Student: How does a nanobody grip a surface made largely of strands, where aromatic rings lie among glutamates and arginines? It has to cover greasy patches while accommodating charges of both signs. The target is a DUF4783 domain-containing protein from Aureispira.

Target sequence: MKTLLLLLVATTLYGQPDFKSVISAIKAGNTAGIGAYMDANVEVTVGDKDGIYAKSKAISVVSDFFKEHIPSNCSLVHSGAARDEASYYCIGNLSAKGAQYRVYIFFKKVGGTYLIQEMRFEKE

Starting nanobody: QVQLVETGGGLVQPGGSLRLSCAASGFTFSRAHMGWARQVPGKGLEWVSYIGYRGDYSYQDSVKGRFTISRDNAKSTVYLQMNSLKPEDTAVYYCATSYPPLLDSGGDASWGQGTQVTVSS

Predicted structure:
Amino acid sequence: MKTLLLLLVATTLYGQPDFKSVISAIKAGNTAGIGAYMDANVEVTVGDKDGIYAKSKAISVVSDFFKEHIPSNCSLVHSGAARDEASYYCIGNLSAKGAQYRVYIFFKKVGGTYLIQEMRFEKE
Amino acid sequence: QVQLVETGGGLVQPGGSLRLSCAASGFTFSRAHMGWARQVPGKGLEWVSYIGYRGDYSYQDSVKGRFTISRDNAKSTVYLQMNSLKPEDTAVYYCATSYPPLLDSGGDASWGQGTQVTVSS
């Protein structure tokens, strides 16, 4: 019992966002899969659209973007922590419809889970 | 039009310190991701440090613990405090509105003209 408890504590001390799952969902154009990691309100920037949306609307905004720019690849390029020690970010490279996009995703720990607070898709 | 102006370079002995500044204009600085890259003789361009607007930051392993990036949104200025300088830090330092590793790609990121840092006896 003590050994199992120690393993669980050690695992939670080194937790970080599931960057790979979110990047994989982007690669697949799986906006429902992305939505599983969203907080109740998410800031989304795609092209000239920039706004803070409820989760269901944020999913719609990203879905509309993927309809016009079908993803063919997305890779994790960089990730790191923020100074508040409760937030993380990652940077991805998205190939969509022959164009390259820099993807920025910001996560904050909410109730023990890292949830997306912001996503930016900026054409390169 | 985006404009970035680096200052604060110079000649310094090993173990010394310099503070670089990058004055920015022509874009919404408070919402920009900012960074420093350097052109080391013979090695090409490499990223040094990154600072976002949400408190996100990063450092290249070779400078961690010696360099500190900061920003002042009221002055539209990003800084790089460089302590415990070594000869291998000798480079032209550039400010950019970009993310790692794009800072070290030499791509279409907006760049200043650079400021020379020379660490030598």

Tutor: Every structure and binding outcome here is computed, and none is measured. Numbering runs sequentially along each chain, with no antibody scheme. Each round makes one swap in the running best binder, initially the starting nanobody.

Student: Describe the change in predicted affinity from Tyr99 to Arg, in CDR3.

Tutor: Predicted affinity falls sharply. The tyrosine lies against the target's Ile91, Arg102 and Tyr104 and hydrogen-bonds to its Glu122. With arginine, the binder cannot be placed reliably, so there are no new contacts to explain the loss.

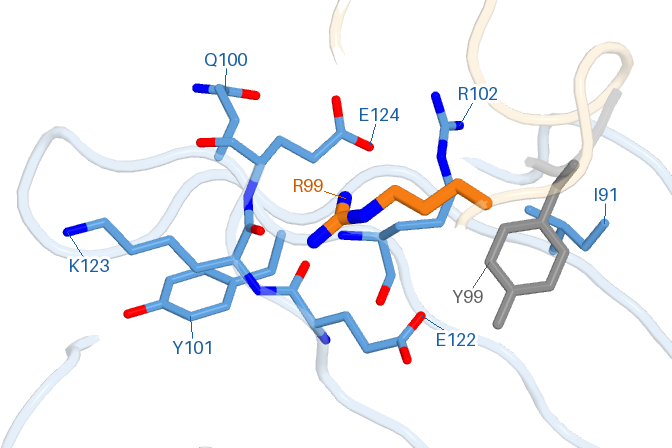
Tyr99 to Arg, overlaid on the earlier pose near target Ile91, Arg102 and Glu122, with the old side chain gray, the new one orange and target residues blue. Here and below, any dashes link polar atoms that lie close in one sampled model; some don't hold up in repeat predictions, and the text doesn't count them.

Student: Does Gly106 to Ser, also in CDR3, do anything to binding at all?

Tutor: Yes, it greatly weakens predicted binding. Gly106 has no lasting contact with the target, and the variant's placement is uncertain. Glycine permits unusual backbone shapes, but the contacts reveal no cause here.

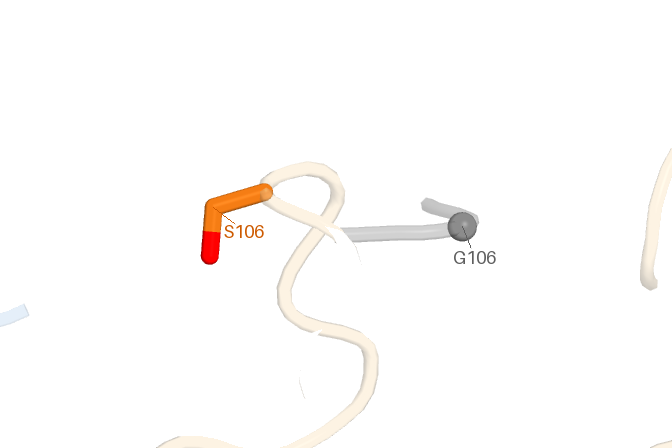
Gly106 to Ser, overlaid on the earlier pose, with no target residue near enough to draw.

Student: Tell me plainly whether Asp56 to Thr, in CDR2, helps or harms.

Tutor: It harms predicted binding. Asp56 nestles against the target's Tyr89 and Phe106 and hydrogen-bonds to its Tyr104. Branched, neutral threonine may not reproduce that fit, though the variant has no dependable pose to confirm this.

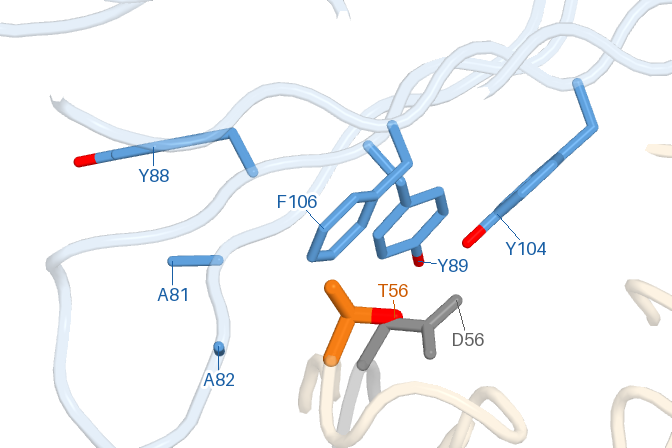
Asp56 to Thr, with target Tyr89, Tyr104 and Phe106.

Student: Does His33 to Phe, in CDR1, improve recognition of the target?

Tutor: Yes, predicted recognition improves greatly, and Phe33 joins the running best. Histidine touches the target's Tyr104, while phenylalanine meets both that residue and Arg120. The larger, nonpolar ring probably covers this patch better, since it can lie against either a tyrosine ring or an arginine side chain. Elsewhere, binder Tyr53 settles against target Glu118, while binder Tyr99 and Pro100 let go of target Tyr104 and His78, respectively.

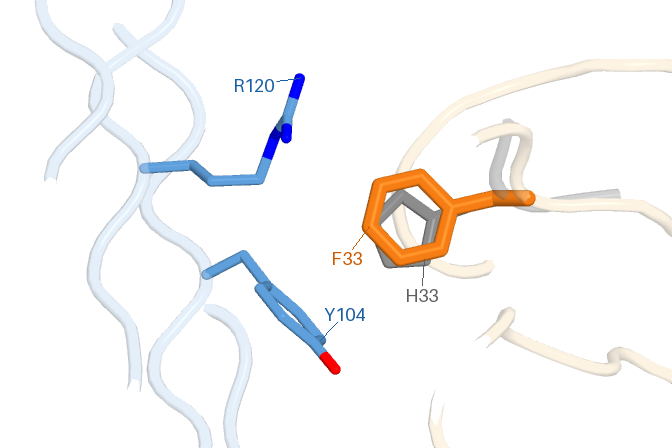
His33 to Phe, with target Tyr104 and Arg120.

Student: Is the Arg54 to Asn variant, in CDR2, worse at binding than the running best?

Tutor: Yes, it is predicted to be far worse. Arg54 forms salt bridges with the target's Glu43 and Glu118 and leans on its Phe106. The variant finds no trustworthy pose, plausibly because short, neutral asparagine offers neither the reach nor the charge for that acidic pair.

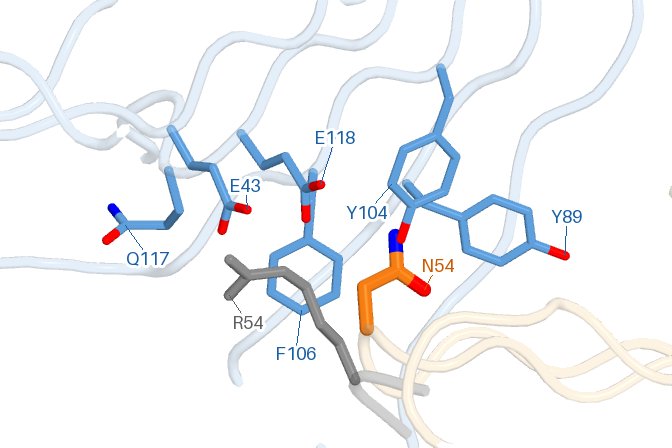
Arg54 to Asn, overlaid on the earlier pose near target Glu43, Phe106 and Glu118.

Student: How does Tyr50 to Lys, in CDR2, stack up against the running best?

Tutor: Far behind it in predicted binding. Tyr50 rests against the target's Tyr89, and with lysine the binder's position becomes uncertain. A flexible, charged chain is probably a poor substitute for a broad ring beside another ring.

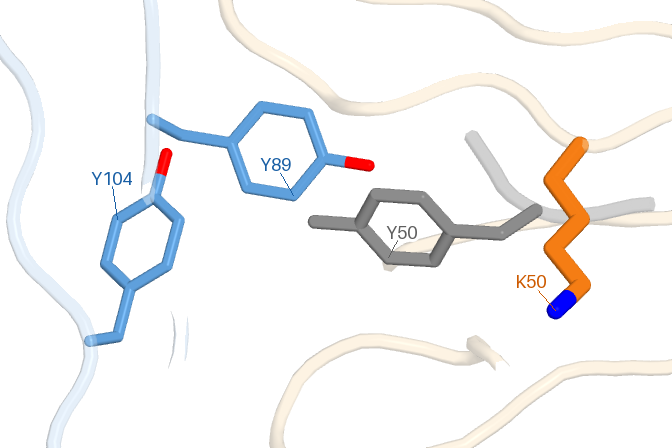
Tyr50 to Lys, with target Tyr89 and Tyr104.

Student: What happens to predicted affinity with Tyr99 to Lys?

Tutor: Predicted affinity rises, and Lys99 is carried forward with Phe33. Before this swap, Tyr99 lies against the target's Arg102 and Glu122, whereas lysine only grazes Glu122. So faint a contact does not explain the gain. The earlier arginine swap has His33 in its background, so the two positive residues are not directly comparable.

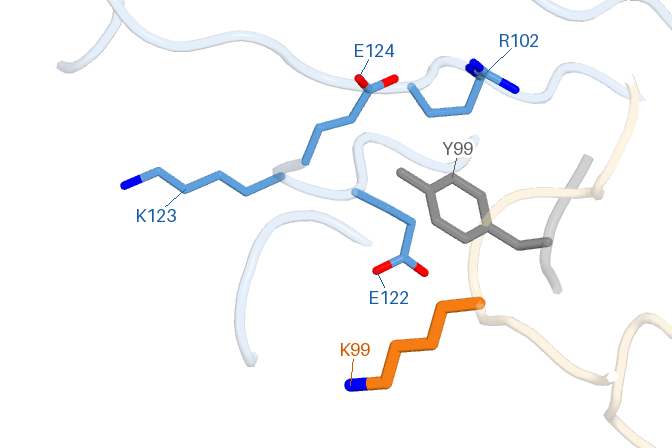
Tyr99 to Lys, with target Arg102 and Glu122.

Student: Does Pro100 to Met, next along CDR3, affect binding at all?

Tutor: Yes, it strengthens predicted binding, and Met100 is kept too. Proline touches the target's Arg102 and Glu122. Methionine retains those and extends to its Val103, Tyr104 and Arg120. A long, pliable, nonpolar chain seems well suited to spreading over the ring and the hydrocarbon stems of the charged residues. Meanwhile, binder Pro101 gains contact with target Tyr104 but loses a backbone hydrogen bond to target Arg102, and binder Arg31 loses its salt bridge to target Glu118.

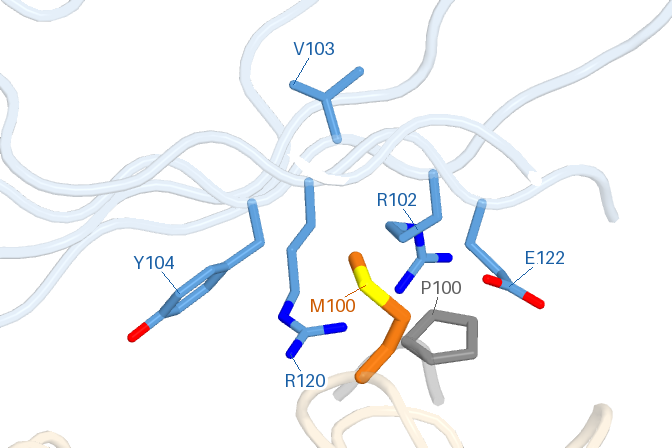
Pro100 to Met, with target Arg102, Val103, Tyr104, Arg120 and Glu122.

Student: On this running best, does Gly106 to Ser help or harm?

Tutor: Neither, really: predicted binding is about the same, and glycine stays. Neither residue holds a steady contact with the target. The same swap is very costly in the starting nanobody, so a verdict on one background need not transfer to another.

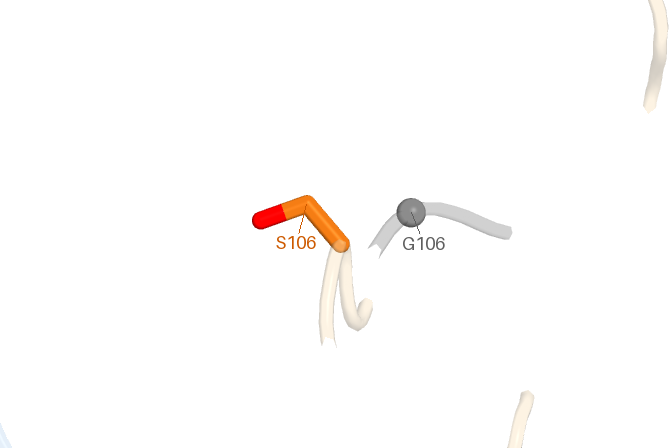
Gly106 to Ser, with no target residue close enough to show.

Student: Does Asp56 to Arg confer improved recognition?

Tutor: No, predicted recognition worsens greatly. Aspartate sits among the target's Tyr89, Tyr104 and Phe106, hydrogen-bonded to Tyr104. Of those, arginine keeps only Phe106, forms salt bridges with target Glu43 and Glu118, and the pose shifts. Binder Arg31 and Arg54 now pair with target Asp50, Arg31 leaves target Glu43, and binder Phe33 and Tyr50 part from target Tyr104 and Tyr89. The new salt bridges apparently cannot make up for the disrupted aromatic contacts.

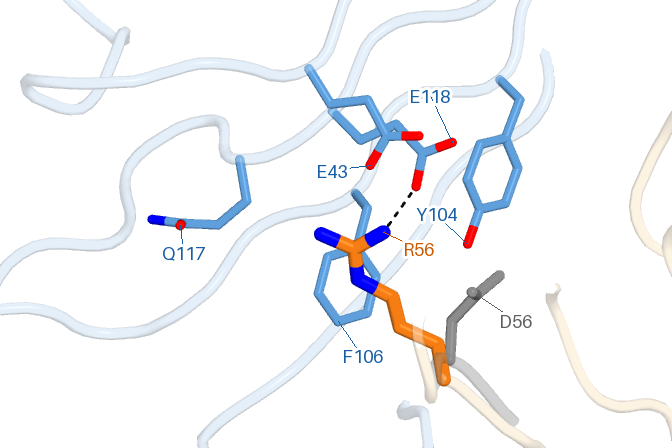
Asp56 to Arg, with the old binder overlaid on the new pose near target Glu43, Phe106 and Glu118.

Student: Is Arg31 to Lys, in CDR1, worse than the running best?

Tutor: No, its predicted binding is equivalent, and Arg31 stays. Both side chains form a salt bridge with the target's Glu43, suggesting that either positive group serves. Binder Ser58 loses its hydrogen bond to target His78 at no evident cost.

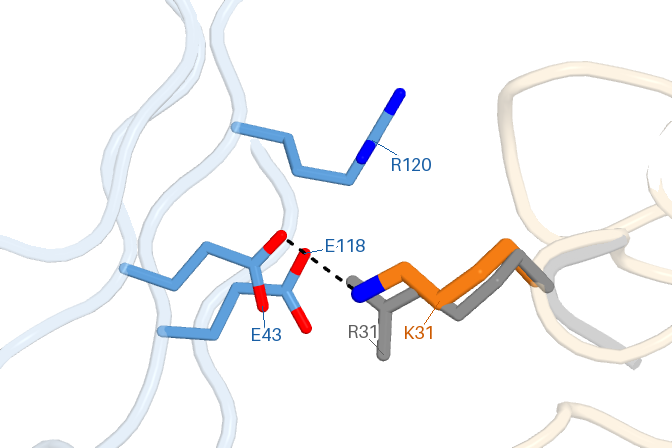
Arg31 to Lys, with target Glu43, Glu118 and Arg120.

Student: Where does Pro101 to Trp, in CDR3, stand against the running best?

Tutor: Behind it in modelled binding. Proline fits against the target's Ile91 and Tyr104, and tryptophan trades that for a backbone hydrogen bond to its Arg102. Neighboring binder Met100 also loses target Val103, Tyr104 and Arg120, so the bulky ring may unseat this stretch of loop. A regained salt bridge from binder Arg31 to target Glu118 and a backbone bond from binder Tyr57 to target Ala81 do not compensate.

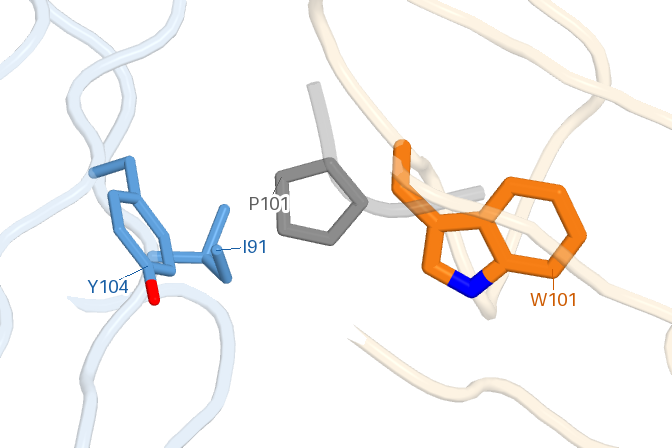
Pro101 to Trp, with target Ile91 and Tyr104.

Student: Describe how predicted affinity responds to Tyr57 to Ile, in CDR2.

Tutor: Predicted affinity falls. Tyrosine lies along the target's loop at Ala82 and Arg83. Isoleucine keeps the backbone hydrogen bond to target Tyr89 but gives up those loop contacts, and binder Tyr59 loses its hydrogen bond to target Arg83. Hydrophobicity alone seems insufficient without the ring's reach and flat face.

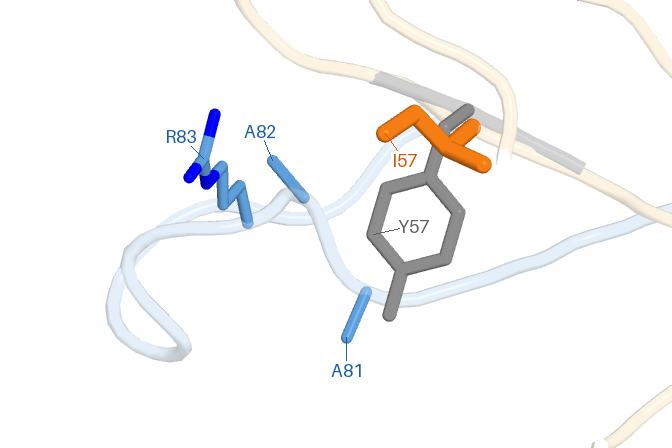
Tyr57 to Ile, with target Ala81, Ala82 and Arg83.

Student: Does Ser58 to Phe, in CDR2, do anything to binding?

Tutor: Not really; it is predicted to be neutral, and serine stays. Serine hydrogen-bonds to the target's His78, while phenylalanine rests against it. One kind of contact appears to replace the other at about equal value.

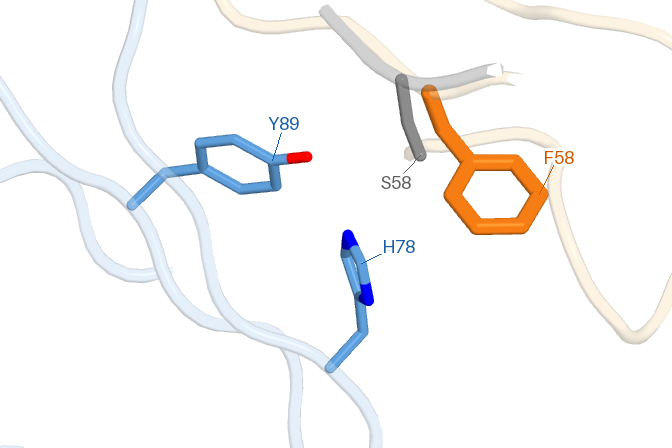
Ser58 to Phe, with target His78 and Tyr89.

Student: Plainly, does Asp56 to Met help or harm?

Tutor: It harms predicted binding badly. Methionine still touches the target's Tyr89 and Tyr104 but loses Phe106 and the hydrogen bond to Tyr104. Binder Phe33, Tyr57 and Tyr59 also lose contacts with target Arg120, Ala82 and Arg83, respectively. Together with threonine and arginine, this suggests that the spot favors aspartate's compact shape and hydrogen-bonding geometry, despite its aromatic surroundings.

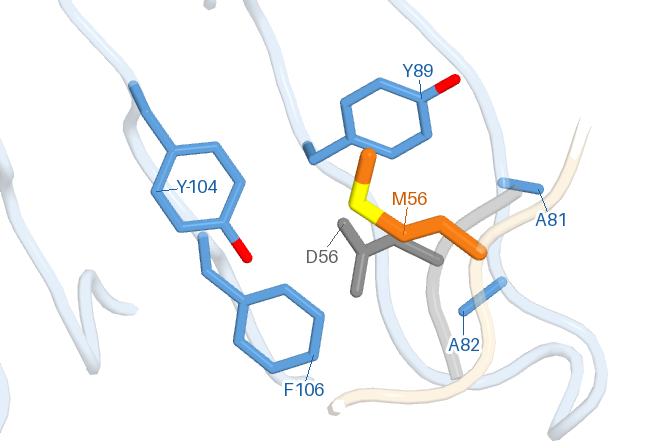
Asp56 to Met, with target Tyr89, Tyr104 and Phe106.

Student: Does Lys99 to Glu give better recognition?

Tutor: No; predicted recognition is essentially unaffected, and Lys99 stays. In the running best, lysine lies against the target's Glu122, whereas glutamate makes a backbone hydrogen bond to its Arg120. Since reversing the charge changes so little, attraction to Glu122 is an unlikely explanation for lysine's earlier gain.

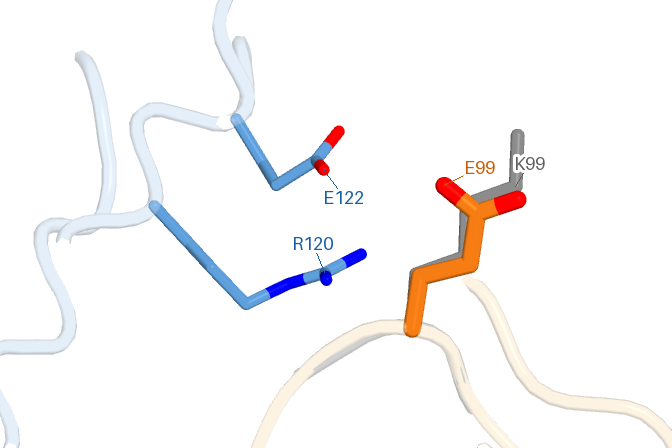
Lys99 to Glu, with target Arg120 and Glu122.

Student: Is the Tyr50 to Pro variant a worse binder than the running best?

Tutor: Yes, it is computed to be far worse. Proline loses tyrosine's contact with target Tyr89 and finds no steady replacement. Binder Tyr57, Ser58 and Tyr59 also lose contacts with target Ala82, His78 and Arg83, respectively. Proline may distort the backbone, but lysine fares badly here too, so the missing ring is the likely common cause.

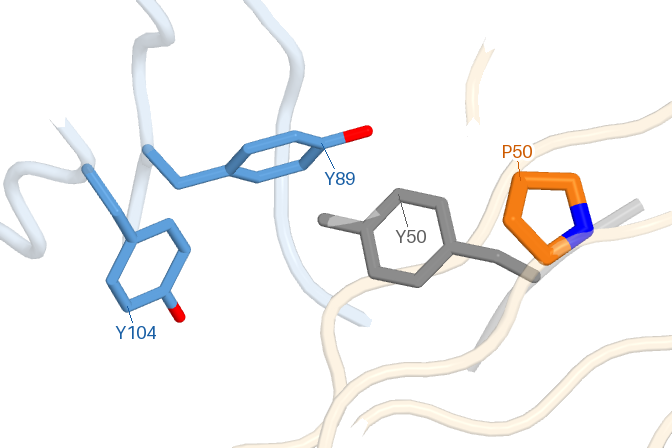
Tyr50 to Pro, with target Tyr89 and Tyr104.

Student: How does Tyr57 to Ser compare with the running best?

Tutor: It trails in predicted binding. Like isoleucine, serine keeps the backbone bond to target Tyr89 but loses the contacts with target Ala82 and Arg83. Hydrogen bonds to that arginine from binder Tyr59 and the backbone of framework Ile69 also vanish. Binder Tyr50 and Ser58 gain contact with target Ile91 and His78, yet the ring's hold on the target loop seems to matter more.

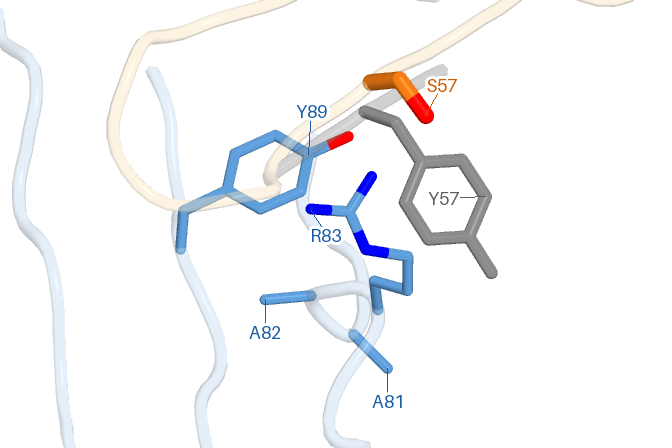
Tyr57 to Ser, with target Ala82, Arg83 and Tyr89.

Student: Which design comes out best overall?

Tutor: The one carrying His33 to Phe, Tyr99 to Lys and Pro100 to Met. Its predicted binding is far better than the starting nanobody's, and its interface is modelled with confidence.

Final sequence: QVQLVETGGGLVQPGGSLRLSCAASGFTFSRAFMGWARQVPGKGLEWVSYIGYRGDYSYQDSVKGRFTISRDNAKSTVYLQMNSLKPEDTAVYYCATSKMPLLDSGGDASWGQGTQVTVSS

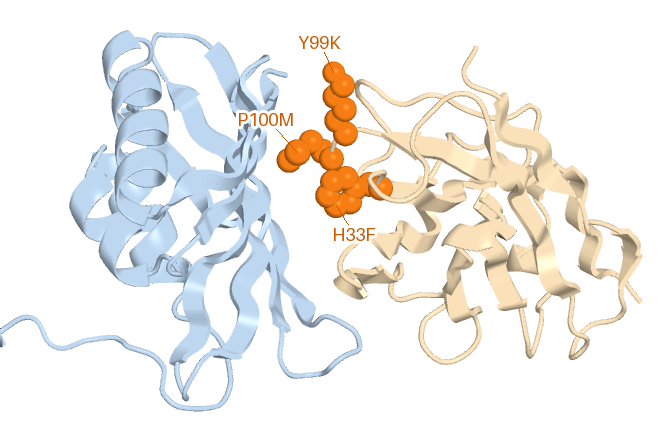
The whole final complex, with the target pale blue, the binder pale orange and the changed side chains Phe33, Lys99 and Met100 as orange spheres.

Student: So what does this target want from a binder?

Tutor: The predictions favor a closely fitted CDR2. That means a ring at Tyr50 against target Tyr89, a long positive chain at Arg54 for target Glu43 and Glu118, compact Asp56 hydrogen-bonded to target Tyr104, and a ring at Tyr57 along target Ala82 and Arg83. They also favor nonpolar cover around the target's Tyr104, supplied by binder Phe33, Met100 and Pro101.

The binder has more freedom elsewhere: arginine or lysine at 31, serine or phenylalanine at 58, and lysine or glutamate at 99 come out about level. The predictions argue against removing the rings at 50 and 57, putting a short neutral residue at 54, replacing Asp56 even to gain salt bridges, or crowding position 101 with tryptophan.